# Editing a minibinder against a probable phosphoglycerate mutase

The target is a probable phosphoglycerate mutase from Betaproteobacteria.

Target sequence: MTTIAMRLCLVRHGETAWNAEQRMQGHKDLPLSPEGLEQAEQAGGLFVGLKAAALYSSDLQRAWQTAQPIAAALGLPITRLTALRERNYGRCEGMIRHEVAARYPDDATALRERTPDYVLPGGESLNQHRRRIEACINALAEKHAGETVVVVTHGGVLDLIYRRATDTPIEKPRDFPIPNTGICWLNIAGDDWQIEQWADTAHLGERGAIEVTANF

Starting binder sequence: MSSRERELKERDARLKALINTVYILQMIAFRADNMLDAEMSEVEEAGSEDAEEEKALIEEGYEAIDELARALNRLQTALRRYRRKVRRALARL

The predicted pose of the binder on its target:
Amino acid sequence: MTTIAMRLCLVRHGETAWNAEQRMQGHKDLPLSPEGLEQAEQAGGLFVGLKAAALYSSDLQRAWQTAQPIAAALGLPITRLTALRERNYGRCEGMIRHEVAARYPDDATALRERTPDYVLPGGESLNQHRRRIEACINALAEKHAGETVVVVTHGGVLDLIYRRATDTPIEKPRDFPIPNTGICWLNIAGDDWQIEQWADTAHLGERGAIEVTANF
Amino acid sequence: MSSRERELKERDARLKALINTVYILQMIAFRADNMLDAEMSEVEEAGSEDAEEEKALIEEGYEAIDELARALNRLQTALRRYRRKVRRALARL
């Protein structure tokens, strides 16, 4: 018996001021920067004429704001899901890497090494985040078998989905791009997650923004 | 095509090339950061009598990469804003 695939479009939210400063955002509810708002408008144009069954977004405003032009183009409401949030970085939220290293050296080591089960105080581990995201995506795949779904979410979420689809260990340093408003297409059928296209930024007319210190 | 239109198109192309060049710098810095991560892990696993000094030297490298990353981000932001202004001017022609 062949499991019918959900075709999934993932979009990373547009830029925020903290992306430019390389500050960990997590559950801090930053809005899009002016650059991020323009990126979202440009991304929205790609969805004119696309037949999608649903549009989901993280409930954090940077994702929800990015979803607004996409919703307008699709003619769909946005369903916000807390399960699509970025990793909760706990006490490290708002900090840059060297501040974490100076103040919380064990957190800094765990972030750098991508220690899978290290629970950041006040936050969650990579494995806790991974389990939450995989459960969310599996639930969507069951609900939307044979349908196309658009999801606007965060860099850490796309990272986990990429690793799941490519069988990449969670502790391996990231070596794939996740640009702001990058467009990723996957087909998800049960345990079979296949990348169709990753990190397309043609709508921007240039290479998309990335973080140099992407291991967080 | 008018002289102004030609000038704006040429400027748009130069800005695209510059943005892509800065992107390459960002990718090189990203690779260097990963190489420092690997070096730090080796130092921590070795546990030599020099480990604390070696970790401190690697931390200096992280600080320099963080500064470089922020400078590259500021440059990219400025270039993208400039290019969007040029592209909007072209659209009005």

Every structure and outcome here is a computed prediction, not an experimental measurement.

## 1. D66M and T77M

Summary for D66M with T77M: a predicted setback against the starting design, which serves as the reference. In the binder's second helix, D66 forms a salt bridge with target R97, and T77 rests against target E35. The mutant cannot be placed reliably on the target, so its new contacts are unknown. Methionine has no charge to offer R97, which may explain the loss, but the effects of the two edits cannot be separated. Neither is kept.

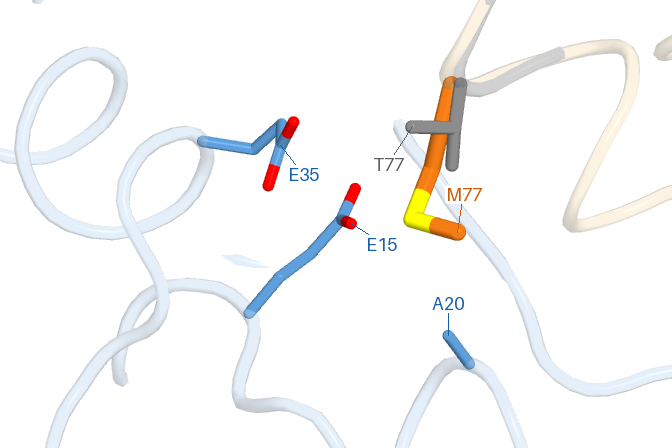
T77M, with the mutant laid onto the earlier design's pose, showing the old side chain in gray, the new one in orange, and target E15, A20 and E35 in blue. Each close-up shows one of several predicted models, with close polar atoms joined by dashes; the text follows the consensus of the predictions, so the two can differ.

## 2. K16L and N73Q

Once K16L and N73Q are made, the modelled interaction with the target is undermined. Binder K16, in the first helix, only grazes target G205, while binder N73, in the second, hydrogen-bonds to the backbone of target A20. The mutant's placement is uncertain. Glutamine carries the same amide as asparagine one carbon farther out and might overshoot that backbone, although replacing the lysine could also matter. The reference stays.

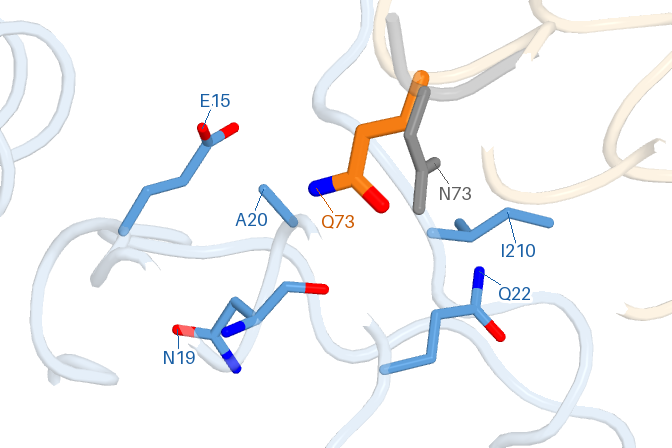
N73Q among target E15, N19, A20, Q22 and I210.

## 3. D37N

Scoring D37N suggests better predicted binding to the target. In the binder's first helix, D37 lies against target R112 and hydrogen-bonds to target N215. N37 keeps only the R112 contact. Elsewhere, binder F30 leaves target D175, binder Y62 leaves target R112, and binder N34 loses its hydrogen bond to the backbone of target R174.

These losses do not explain the gain. The edit removes a negative charge while preserving shape, so a neutral group may simply suit this site better. The mutant becomes the reference.

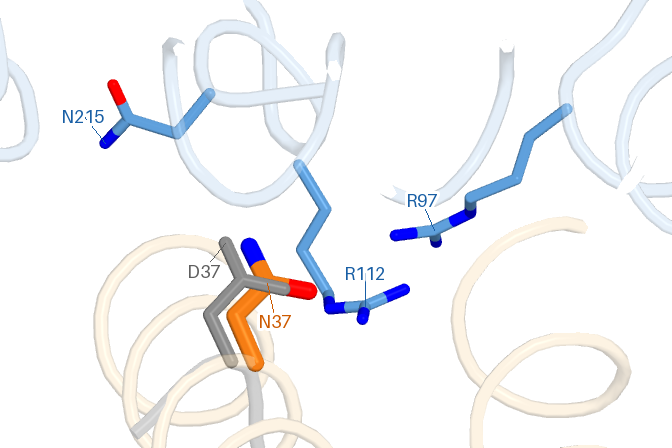
D37N with target R97, R112 and N215.

## 4. I19R

Relative to the reference, I19R is predicted to make the design a far poorer binder of the target. Binder I19, in the first helix, sits against target E206. An arginine beside a glutamate looks like a ready-made salt bridge, yet no dependable bound arrangement emerges. The isoleucine may be covering the nonpolar stem of E206, a job for which a long, charged side chain is less suited. I19 is retained.

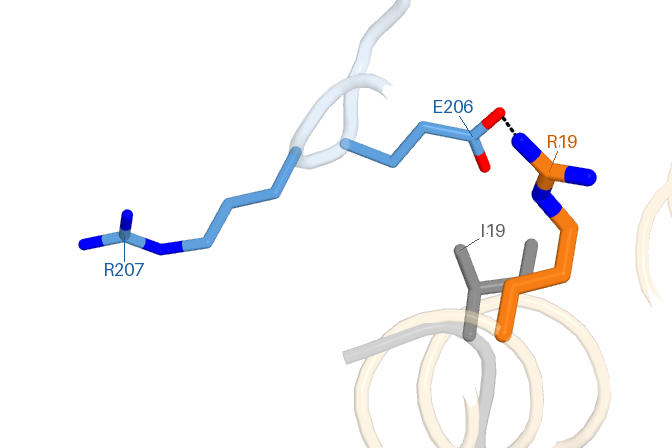
I19R beside target E206 and R207.

## 5. A69L

The short version for A69L: much worse binding is expected. Binder A69, in the second helix, touches target V212, and with leucine there the model finds no convincing way to seat the binder. Both side chains are nonpolar, so size is the likely problem: a space that fits a methyl group may have no room for three more carbons. The edit is dropped.

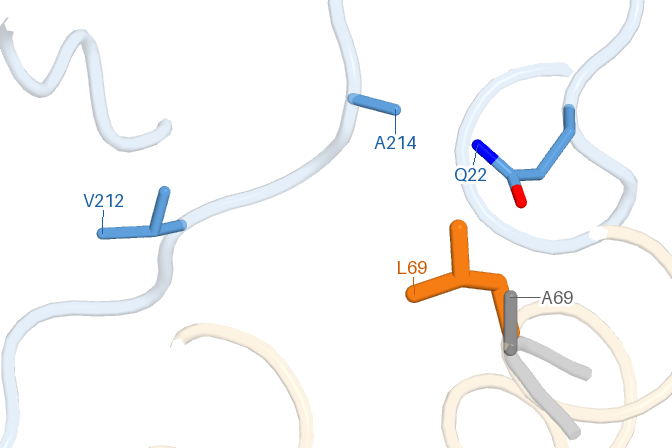
A69L with target Q22, V212 and A214.

## 6. F30M

Once F30M is made, the binder is predicted to grip the target more tightly than the reference does. In the binder's first helix, F30 contacts target I210 and V212, whereas M30 contacts target D175 and V212. One turn along, binder N34 gains a contact with target P173 and recovers its hydrogen bond to the backbone of target R174.

Methionine is still hydrophobic but can bend where an aromatic ring cannot, which may let the helix settle against these loops. F30M joins D37N in the reference.

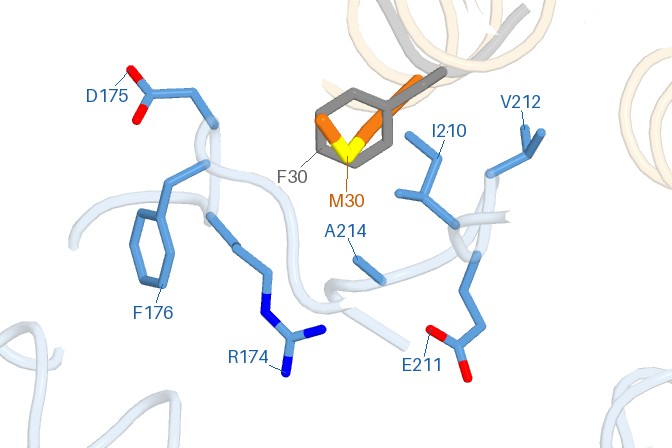
F30M amid target residues including R174, D175, I210 and V212.

## 7. A69F

Summary for A69F: a large predicted setback. Binder position 69 gives up target V212 and meets target Q22 instead. Binder E63 gains contact and a hydrogen bond with target H98, but the first helix loses ground. Binder N20 parts from target R207, and binder Q26 loses both its contact with target I210 and its hydrogen bond to that residue's backbone.

Together with A69L, this suggests that bulk at position 69 pries the binder away from the target's C-terminal loop. Alanine stays.

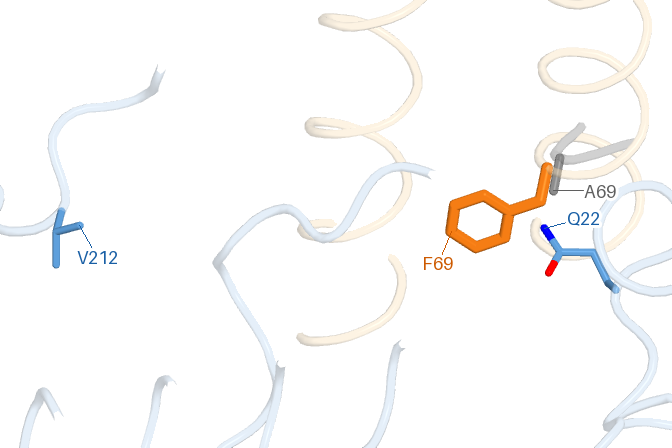
A69F with target Q22 and V212.

## 8. E44T

Once E44T is made, the computed interaction with the target is preserved, much as in the reference. Binder E44, late in the first helix, forms a salt bridge with target R112 but also lies near the negative charge of target E113. The shorter, neutral threonine only brushes R112. An attraction and a repulsion disappear together and plausibly cancel. The edit is not carried forward.

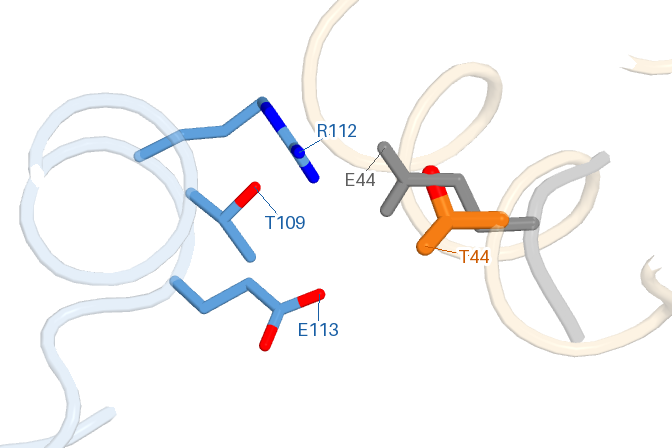
E44T near target T109, R112 and E113.

## 9. R84H

Scoring R84H suggests essentially unchanged binding in the model. Binder R84, in the second helix, lies along target E38 and forms a salt bridge with it. Histidine, shorter and mostly uncharged, hardly reaches that glutamate. The pairing seems to contribute little, as is common for salt bridges that must compete with water. The reference keeps R84.

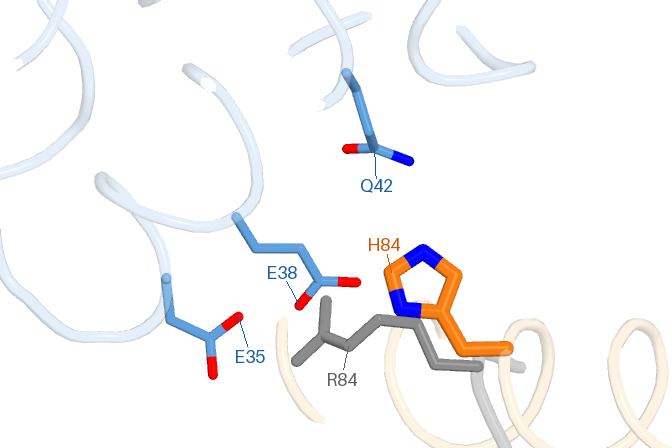
R84H with target E35, E38 and Q42.

## 10. D33P

Relative to the reference, D33P yields a far poorer predicted binder of the target. Binder D33 forms a salt bridge with target R97 from within the first helix, and the mutant has no trustworthy bound structure. Proline removes the charge, but it also lacks the backbone NH that a helix needs for its own hydrogen bonds. A distorted helix could displace several neighbouring interface residues at once. The edit is discarded.

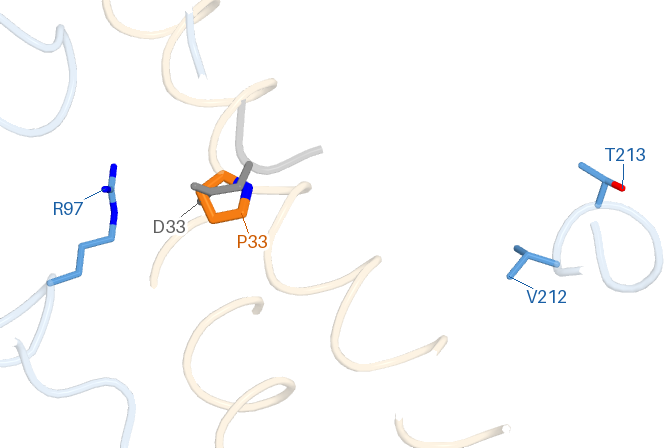
D33P with target R97, V212 and T213.

## 11. E44A

The short version for E44A: likely no change in predicted binding. Alanine gives up the salt bridge to target R112, escapes the repulsion from target E113, and makes no lasting contact of its own. This agrees with E44T. Since a small polar residue and a small nonpolar one both match glutamate, binder position 44 appears to add little on balance. The reference is unchanged.

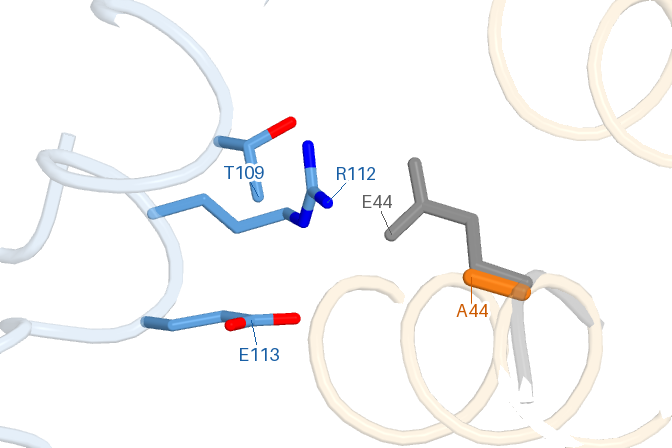
E44A near target T109, R112 and E113.

## 12. Q26M

Once Q26M is made, the binder is expected to grip the target about as tightly as the reference does. Binder Q26, in the first helix, lies against target I210 and V212 and hydrogen-bonds to the I210 backbone. Methionine keeps both neighbours without the hydrogen bond, and binder A69 picks up a contact with target Q22. A more hydrophobic side chain against isoleucine and valine may make up for the missing bond. Q26 remains.

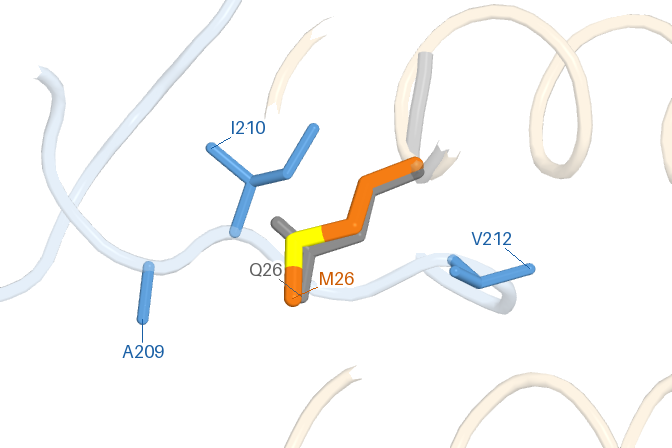
Q26M alongside target A209, I210 and V212.

## 13. Q76H

Summary for Q76H: a large predicted improvement. In the binder's second helix, Q76 simply rests on target A209. H76 lies against target G208 and A209 and hydrogen-bonds to the backbones of target R207 and A209.

Glycine and alanine leave the loop's backbone accessible, and histidine presents two hydrogen-bonding nitrogens on a flat, rigid ring. That match probably anchors the loop better than a flexible glutamine can. Q76H enters the reference.

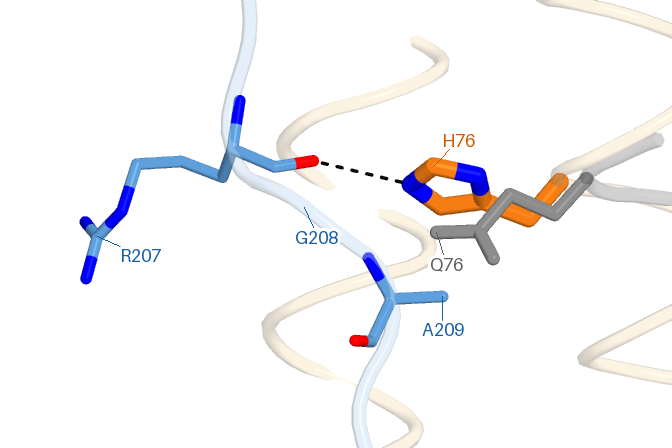
Q76H against target R207, G208 and A209.

## 14. R80N

Once R80N is made, the interaction with the target is predicted to weaken. Binder position 80, in the second helix, touches target E206 with either side chain, so the visible changes lie elsewhere. Binder D33 gains a contact with target T213, and binder R84 a salt bridge with target E35. However, binder I19 leaves target E206, and binder N20 loses both its contact with target R207 and its hydrogen bond to that backbone.

As with A69F, new contacts apparently fail to compensate for loosening the first helix's hold around target R207. R80 is kept.

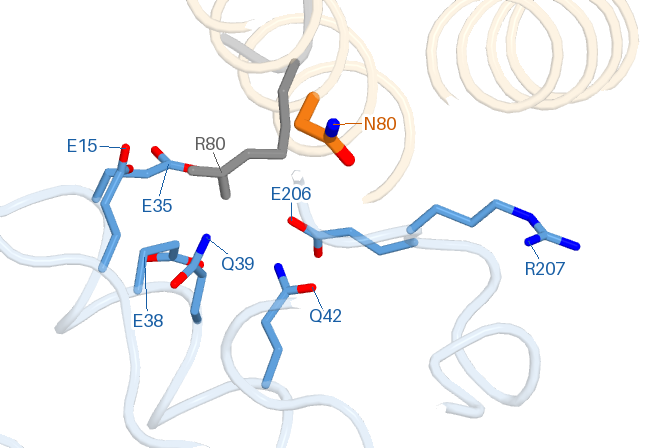
R80N among target residues including E15, E35, E206 and R207.

## 15. D33N and S41K

Scoring D33N with S41K suggests better predicted binding to the target. Both edits lie in the binder's first helix. N33 replaces the salt bridge to target R97 with a hydrogen bond, touches target T213, and hydrogen-bonds to the backbone of target F216. K41 rests against target E113, where serine made a hydrogen bond. Binder N37 also gains a hydrogen bond to the F216 backbone, while binder N34 loses one to target N215.

F216 ends the target chain, so a neutral amide may approach it more easily than an acid, and lysine may complement the charge of E113. Neither edit is tested alone, so the credit cannot be assigned. Both are carried forward.

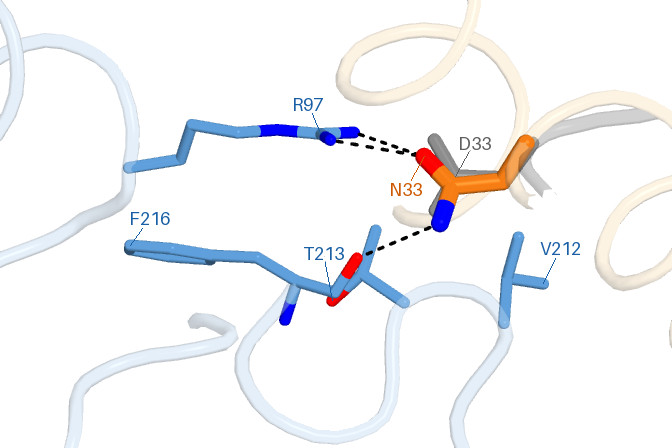
D33N with target R97, V212, T213 and F216.

## The resulting design

The best design overall carries F30M, D33N, D37N, S41K and Q76H, and is predicted to bind far better than the start.

Final binder sequence: MSSRERELKERDARLKALINTVYILQMIAMRANNMLNAEMKEVEEAGSEDAEEEKALIEEGYEAIDELARALNRLHTALRRYRRKVRRALARL

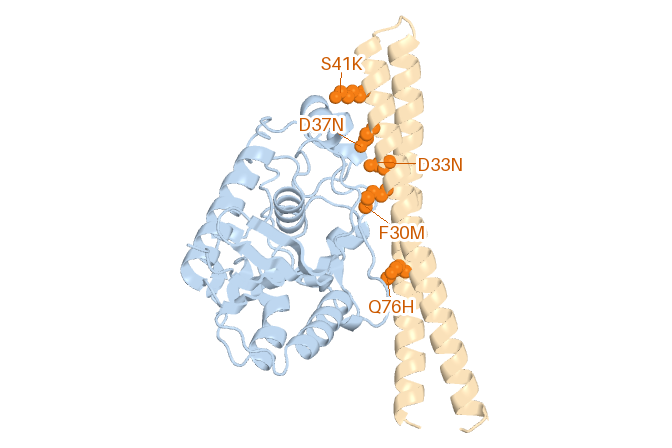
The whole final complex, with the target in pale blue, the binder in pale orange, and side chains that differ from the start as orange spheres.

## What this target wants from a binder

The predictions favor a close fit to the target's C-terminal loop, from G205 to F216. The clearest gain comes from histidine at binder position 76, which hydrogen-bonds to the loop's backbone. Along the same loop, they favor the binder's nonpolar I19, long R80, small A69 and flexible, hydrophobic M30. Binder N20 and Y23 also engage target R207, though neither is varied, and position 26 accepts glutamine or methionine.

Near target R97, R112 and F216, the predictions favor neutral asparagine at binder position 37, and N33 and K41 as a pair, with binder D66 still supplying a salt bridge to R97. The salt bridges from binder positions 44 and 84 appear dispensable.

They disfavor bulk at binder position 69, arginine at 19, proline at 33 and asparagine at 80, as well as the pairs D66M with T77M and K16L with N73Q. More broadly, they argue against gaining contacts elsewhere at the expense of the binder's hold on target E206 through I210.